Sequence changes in an antibody Fv against a DUF3553 protein

The target is a DUF3553 domain-containing protein from Desulfobulbales: MTSLLHAGENVRHNKKADWGIGKIVTVEKGGTIRVIFEGNKNVSIAKGSKYLTRIPTVSEKEGPKK

The starting Fv, numbered sequentially along its heavy (H:) and light (L:) chains, is: VH: EVQLLESGPELVRLGASVKVSCKASGYTFTDSAMYWVKQSHGKSLEWIGYIFPINRRTSYNQKFKGKATLTVDKSSSTAFMHLNSLTSEDSAVYYCAREILLDNIYDSLYYWGQGTSVTVSS VL: DIVMTQAAPSVPVTPGESVSISCRSSKSLLDNTGKNFLYWFLQRPGQSPQLLIYRASKRASGVPDRFSGSGSGTAFTLRISKVEAEDVGVYYCMQDFEDPDTFGGGTKLDVK

Predicted structure:
Amino acid sequence: MTSLLHAGENVRHNKKADWGIGKIVTVEKGGTIRVIFEGNKNVSIAKGSKYLTRIPTVSEKEGPKK
Amino acid sequence: EVQLLESGPELVRLGASVKVSCKASGYTFTDSAMYWVKQSHGKSLEWIGYIFPINRRTSYNQKFKGKATLTVDKSSSTAFMHLNSLTSEDSAVYYCAREILLDNIYDSLYYWGQGTSVTVSS
Amino acid sequence: DIVMTQAAPSVPVTPGESVSISCRSSKSLLDNTGKNFLYWFLQRPGQSPQLLIYRASKRASGVPDRFSGSGSGTAFTLRISKVEAEDVGVYYCMQDFEDPDTFGGGTKLDVK
Repeated sequence: MTSLLHAGENVRHNKKADWGIGKIVTVEKGGTIRVIFEGNKNVSIAKGSKYLTRIPTVSEKEGPKK
Repeated sequence: EVQLLESGPELVRLGASVKVSCKASGYTFTDSAMYWVKQSHGKSLEWIGYIFPINRRTSYNQKFKGKATLTVDKSSSTAFMHLNSLTSEDSAVYYCAREILLDNIYDSLYYWGQGTSVTVSS
Repeated sequence: DIVMTQAAPSVPVTPGESVSISCRSSKSLLDNTGKNFLYWFLQRPGQSPQLLIYRASKRASGVPDRFSGSGSGTAFTLRISKVEAEDVGVYYCMQDFEDPDTFGGGTKLDVK
């Protein structure tokens, strides 16, 4: 399962569950990923592919519906 | 105090399977990734993989894909590593290690269990 | 995979002397925010590894200030000033910049 992350995708942080859902702004050279999480939390995440997990798009939502 | 307590030594037959456990205490289990590392006698350390307990996402060293399977039980704060189809090459000490991403989100700390010796008898 | 190389398999030292242990990576460990994802561990005889240094130069809690890390990119050094008998063991560098995480081959500090 190839898991390349792209700008515009929705993600959660694997260790910061209280940050909610973020949207990727940029994927930088060297693996840093800039994300805006709920509440206008704008963060740059080193080793972003390790700490961020993609949330499927609208057709496969995993959101708080549970 | 943070503790990682691994299961005791295992003596197993060629071709069998073994499941090593790593019980965590002193922290919120779902806040940290759990790593597994192999150390063969007289050799360096080899990363096997990690698992994030919060969502069970794994990453494996390609060398260990098909050999090792990492799982967690959140209710008991325990991580497991399953090794299948054991050969003499699998005889080693296996460590679990907790990876803590600090609040600055850049710095990680690593805390190791005591190790589990696995000996595969011919 | 990033190859981590510790050229010296062992270094003899007399208590009270200083020593440096080198580590090189096959790829830069420096990200575009200026951070090096390089770690040093000590494995004392019969024990599990213990974290000494993270982010190339920061000491973990409880690690004496006689241990210091330096370097950037592909070349890193662990310095131990005023070596004590308890410093005996094998020192490993490690990177977690990209999967798979990889370790150097280790450098044994042989305290005389």

All structures and effects on binding are computed predictions, not measurements.

With H:A33S/H:D103N, binding is expected to stay about level with the reference, the best design so far, which remains the starting Fv. Either residue at H:33 only grazes target K15 (target residues carry no prefix). In CDR-H3, neutral H:N103 gives up the salt bridge to K16, suggesting that this pairing is dispensable.

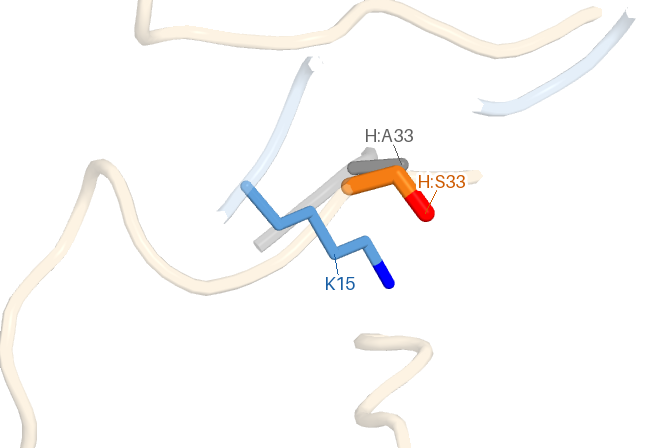
H:A33S beside target K15, with the old side chain gray, the new one orange and target residues blue. Here and below, any dashes link polar atoms that lie close in one sampled model; the text goes by what most predictions agree on, which may be fewer bonds.

For H:Y50M/H:Y106R, predicted binding moves downward. In the reference, H:Y50 rests against K50 and H:Y106 against A46. Flexible side chains may replace these flat rings poorly, but the mutant cannot be placed reliably, and neither change is isolated.

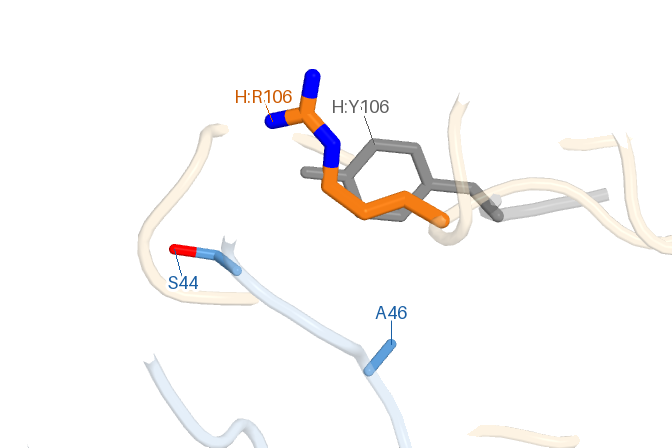
H:Y106R with target S44 and A46.

In the H:I105V/H:Y110R/L:D31E mutant, modelled binding is weaker than in the reference. H:I105 originally lies against W19, which a shorter valine might reach less well, while H:Y110 and L:D31 only skim the target. Without a dependable pose, the cause stays open.

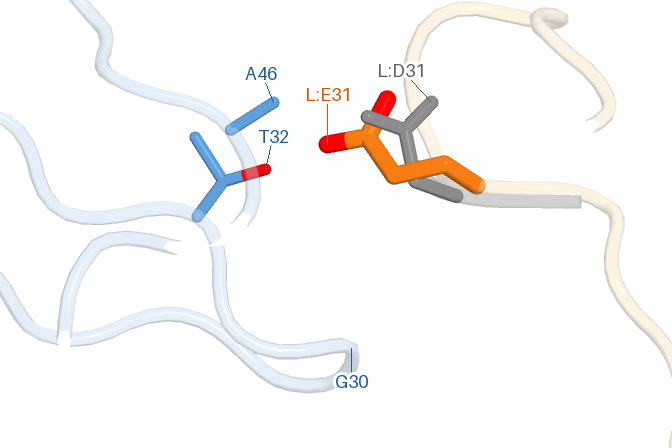
L:D31E laid onto the reference pose, near target G30, T32 and A46.

Modelled with the target, H:D103E is seemingly a weaker binder. It keeps the charge that pairs with K16, yet its pose is uncertain. Since asparagine is tolerated here in the first mutant, glutamate's extra length may be the difficulty in this arrangement of the loop.

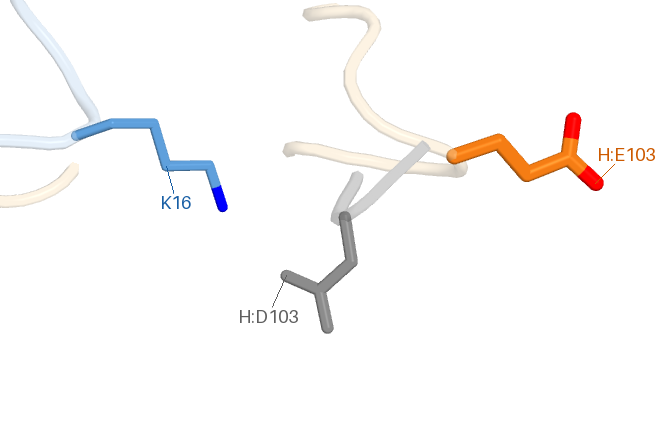
H:D103E laid onto the reference pose, near target K16.

Applied to the reference, H:I54G/H:Y110P is predicted to disfavor binding. Glycine removes the CDR-H2 side chain that meets N14, and proline constrains the CDR-H3 backbone where tyrosine brushes K50. Either could hurt, and no reliable structure separates them.

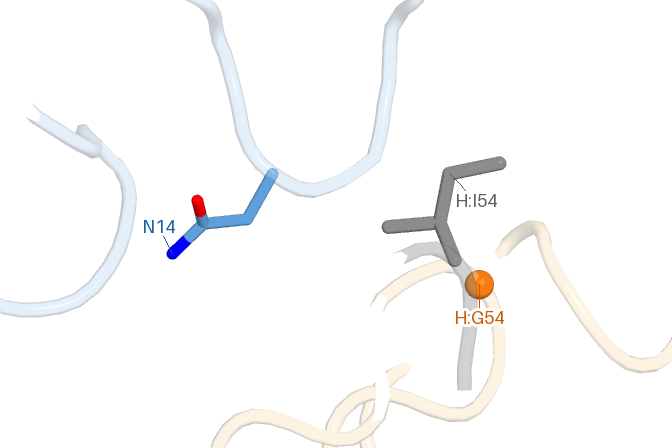
H:I54G with target N14.

Once H:E99D/H:L101V is introduced, binding is expected to decrease. H:E99 forms salt bridges with K15 and K50 and a hydrogen bond with Y51, while H:L101 leans on K15 and Y51. Both replacements keep the chemistry but shorten the reach, a plausible cause, although the new contacts are unresolved.

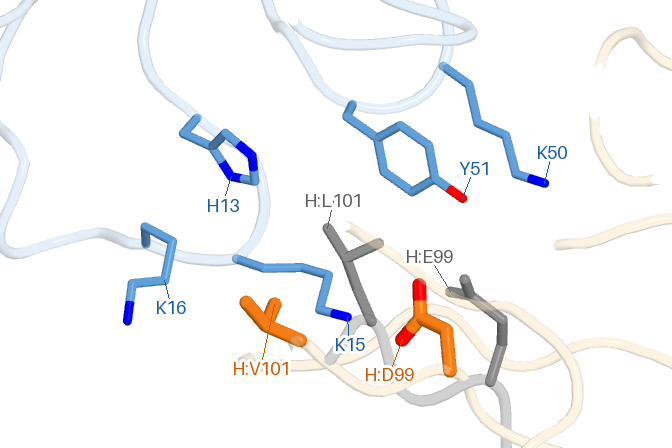
H:E99D/H:L101V with target K15, K50 and Y51.

For H:I54L/L:N32D, predicted binding moves sharply upward, and this mutant becomes the reference. Leucine, branching farther from the backbone than isoleucine, extends its contact from N14 to K15 and A17. In CDR-L1, L:D32 trades hydrogen bonds to E28 and the K29 backbone for one to the G30 backbone, despite sitting near the like charge of E28. The whole pose also shifts, bringing H:D107 to K15 and Y51, so neither change can take sole credit.

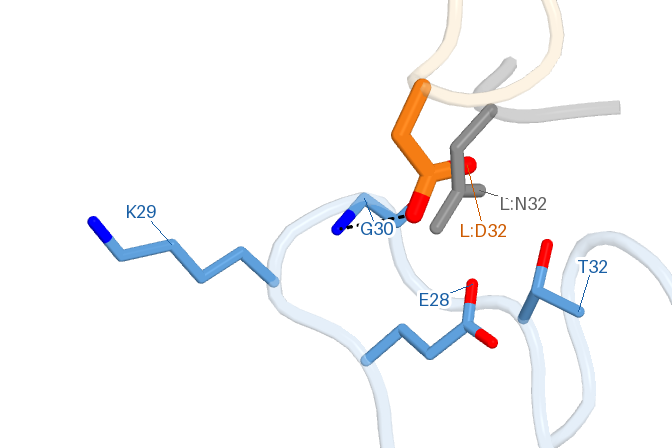
L:N32D with target E28, K29, G30 and T32.

In the H:L101G mutant, computed binding is stronger, and the change joins the reference. In the shifted pose, neither leucine nor glycine holds a lasting contact, so contacts do not explain the gain. Glycine may let CDR-H3 settle more comfortably.

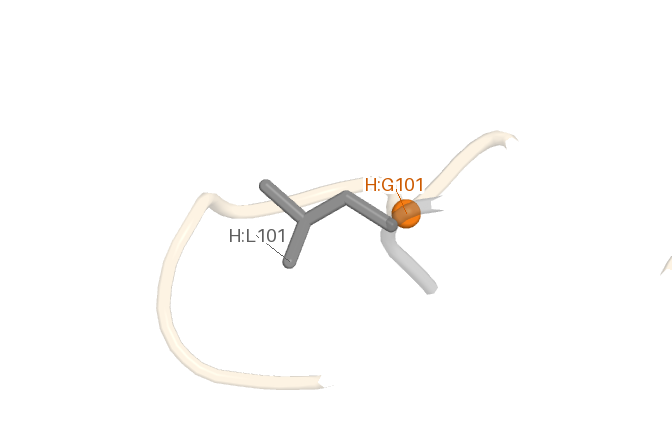
H:L101G, with no target residue close enough to draw.

Modelled in the complex, H:Y35L/H:E99R/H:D107E appears to be a far weaker binder, with no trustworthy pose. Leucine cannot keep the hydrogen bond from H:Y35 to K50, and glutamate lengthens a side chain that bonds to Y51. Arginine puts a positive charge where H:E99 pairs with K15. Repulsion is plausible, though all three changes could contribute.

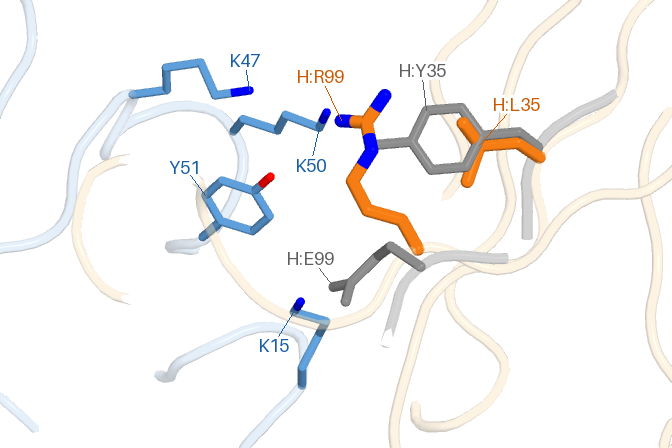
H:E99R and H:Y35L laid onto the reference pose, near target K15, K47, K50 and Y51.

Applied to the reference, H:D103E/H:I105S is predicted to be roughly neutral and is not kept. H:D103 no longer has a steady partner, which may be why glutamate is now tolerated, just brushing W19. Serine exchanges isoleucine's packing against A46 for glancing contacts, while H:N55 gains a hydrogen bond to T53.

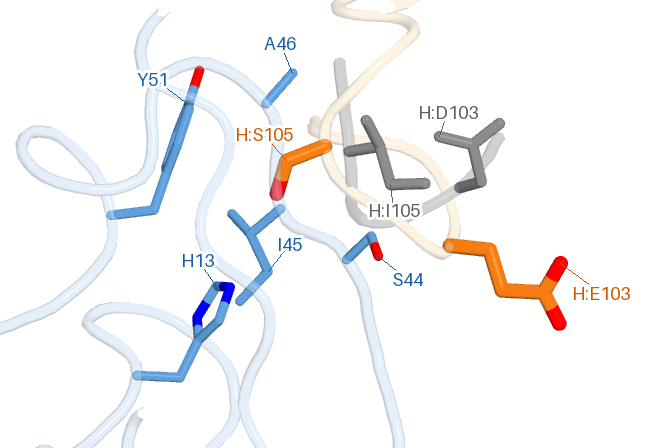
H:D103E/H:I105S with target H13, I45, A46 and Y51.

With H:I100V/H:D103E, binding is expected to stay about level, and the reference stands. Neither original residue engages the target consistently. Valine only grazes K15 and glutamate finds no partner, so little changes at the interface.

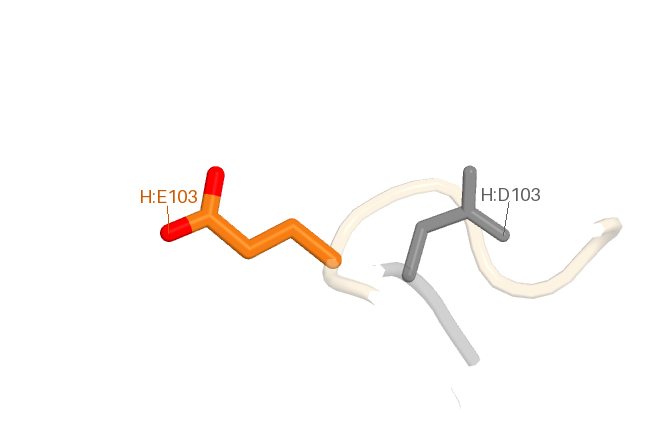
H:D103E, with no target residue close enough to draw.

For H:L54Y/H:N104M/L:D32T, the predicted direction is steeply downward. Bulky tyrosine keeps N14 and A17 but loses leucine's contact with K15. L:T32 bonds to E28 in place of G30 and T32, while H:104 stays marginal. The altered contacts at H:54 and L:32 are the likelier causes, but their shares are unknown.

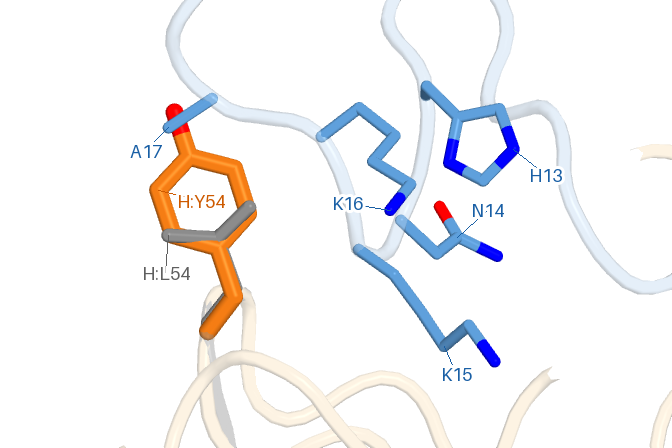
H:L54Y with target N14, K15 and A17.

In the H:S32E/H:Y50W/H:N55L mutant, modelled binding is much weaker. H:E32 gains a salt bridge to K15 and tryptophan still lies against K50, but H:L55 loses asparagine's hydrogen bond to N14 and rests on T53 instead. That loss, or the larger ring, may outweigh the new charge pair.

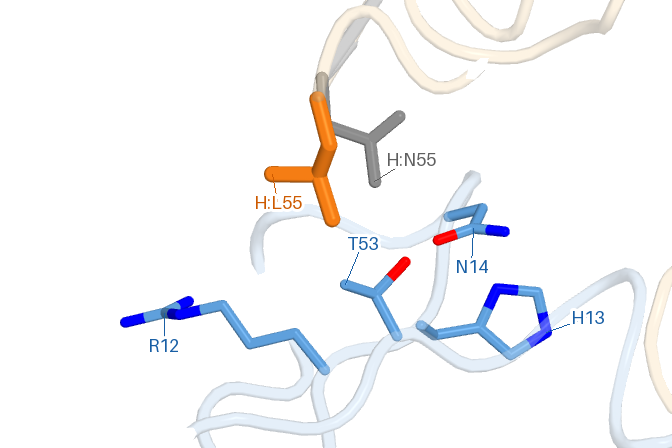
H:N55L with target R12, H13, N14 and T53.

Modelled with the target, H:L102D/H:D103E/H:I105S is seemingly a stronger binder and becomes the reference. H:E103 now lies against W19 and forms a salt bridge with K41, H:S105 meets Y51, and unchanged H:N104 hydrogen-bonds to the backbone of S44 and A46. Because H:D103E/H:I105S alone is neutral on the same reference, H:L102D makes the difference in this combination. It has no steady contact itself, so it may act by reshaping the loop.

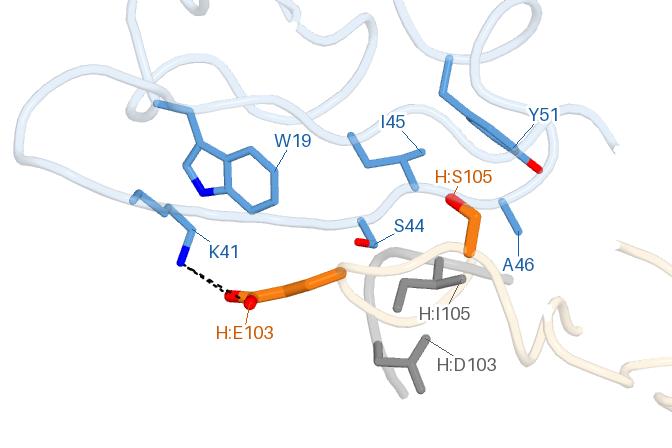
H:D103E and H:I105S with target W19, K41, S44, A46 and Y51.

Applied to the reference, H:E99M is predicted to disfavor binding strongly. Methionine is similar in size to glutamate but cannot reproduce its salt bridge to K15 or its hydrogen bond to Y51, and no reliable pose emerges. This lone change points to the carboxylate as an anchor.

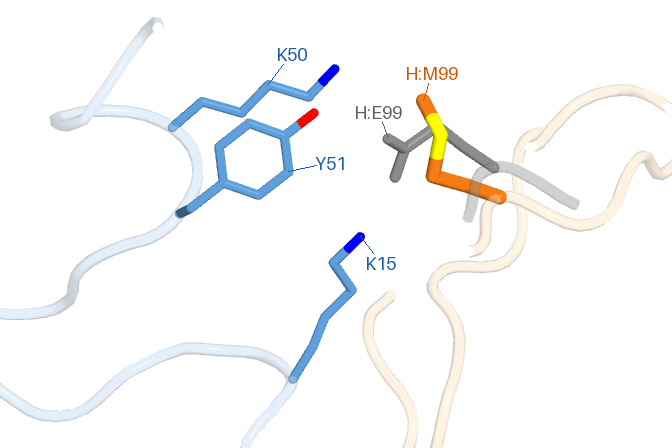
H:E99M laid onto the reference pose, near target K15, K50 and Y51.

The best design overall, predicted to bind far better than the start, carries H:I54L/H:L101G/H:L102D/H:D103E/H:I105S/L:N32D: VH: EVQLLESGPELVRLGASVKVSCKASGYTFTDSAMYWVKQSHGKSLEWIGYIFPLNRRTSYNQKFKGKATLTVDKSSSTAFMHLNSLTSEDSAVYYCAREIGDENSYDSLYYWGQGTSVTVSS VL: DIVMTQAAPSVPVTPGESVSISCRSSKSLLDDTGKNFLYWFLQRPGQSPQLLIYRASKRASGVPDRFSGSGSGTAFTLRISKVEAEDVGVYYCMQDFEDPDTFGGGTKLDVK

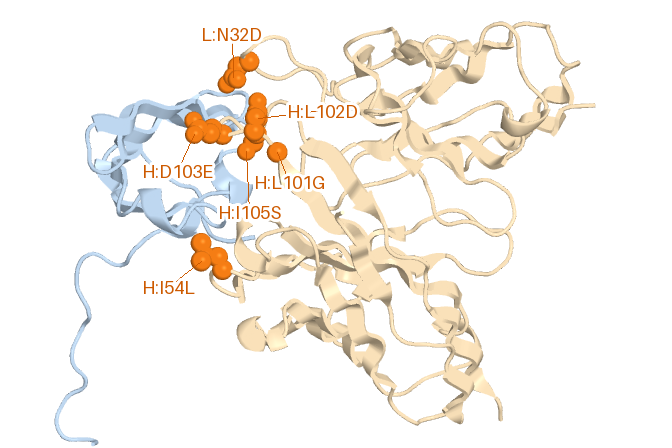
The final complex, with the target pale blue, the binder pale orange and side chains that differ from the start as orange spheres.

The predictions favor a binder that meets this target's lysines with well-placed acids: H:E99 at K15, the best supported, along with H:E103 at K41 and L:D96 at K47. Aromatic residues accompany them, with H:Y35, H:Y50 and H:F52 around K50, H:Y106 at A46 and L:F37 at K47. They also favor leucine at H:54 and a hydrogen-bonding asparagine at H:55 beside N14, and aspartate at L:32 beside G30 and T32, although these preferences come from combined changes. In CDR-H3, they favor glycine at H:101, and aspartate at H:102 together with H:E103 and a small H:S105, an arrangement in which H:N104 reaches the target backbone.

The clearest thing to avoid is removing the charge at H:99. Mutants that shorten that side chain, replace the interface tyrosines, or put glycine or tyrosine at H:54 also fare worse in the predictions, and an added salt bridge is no guarantee of a gain.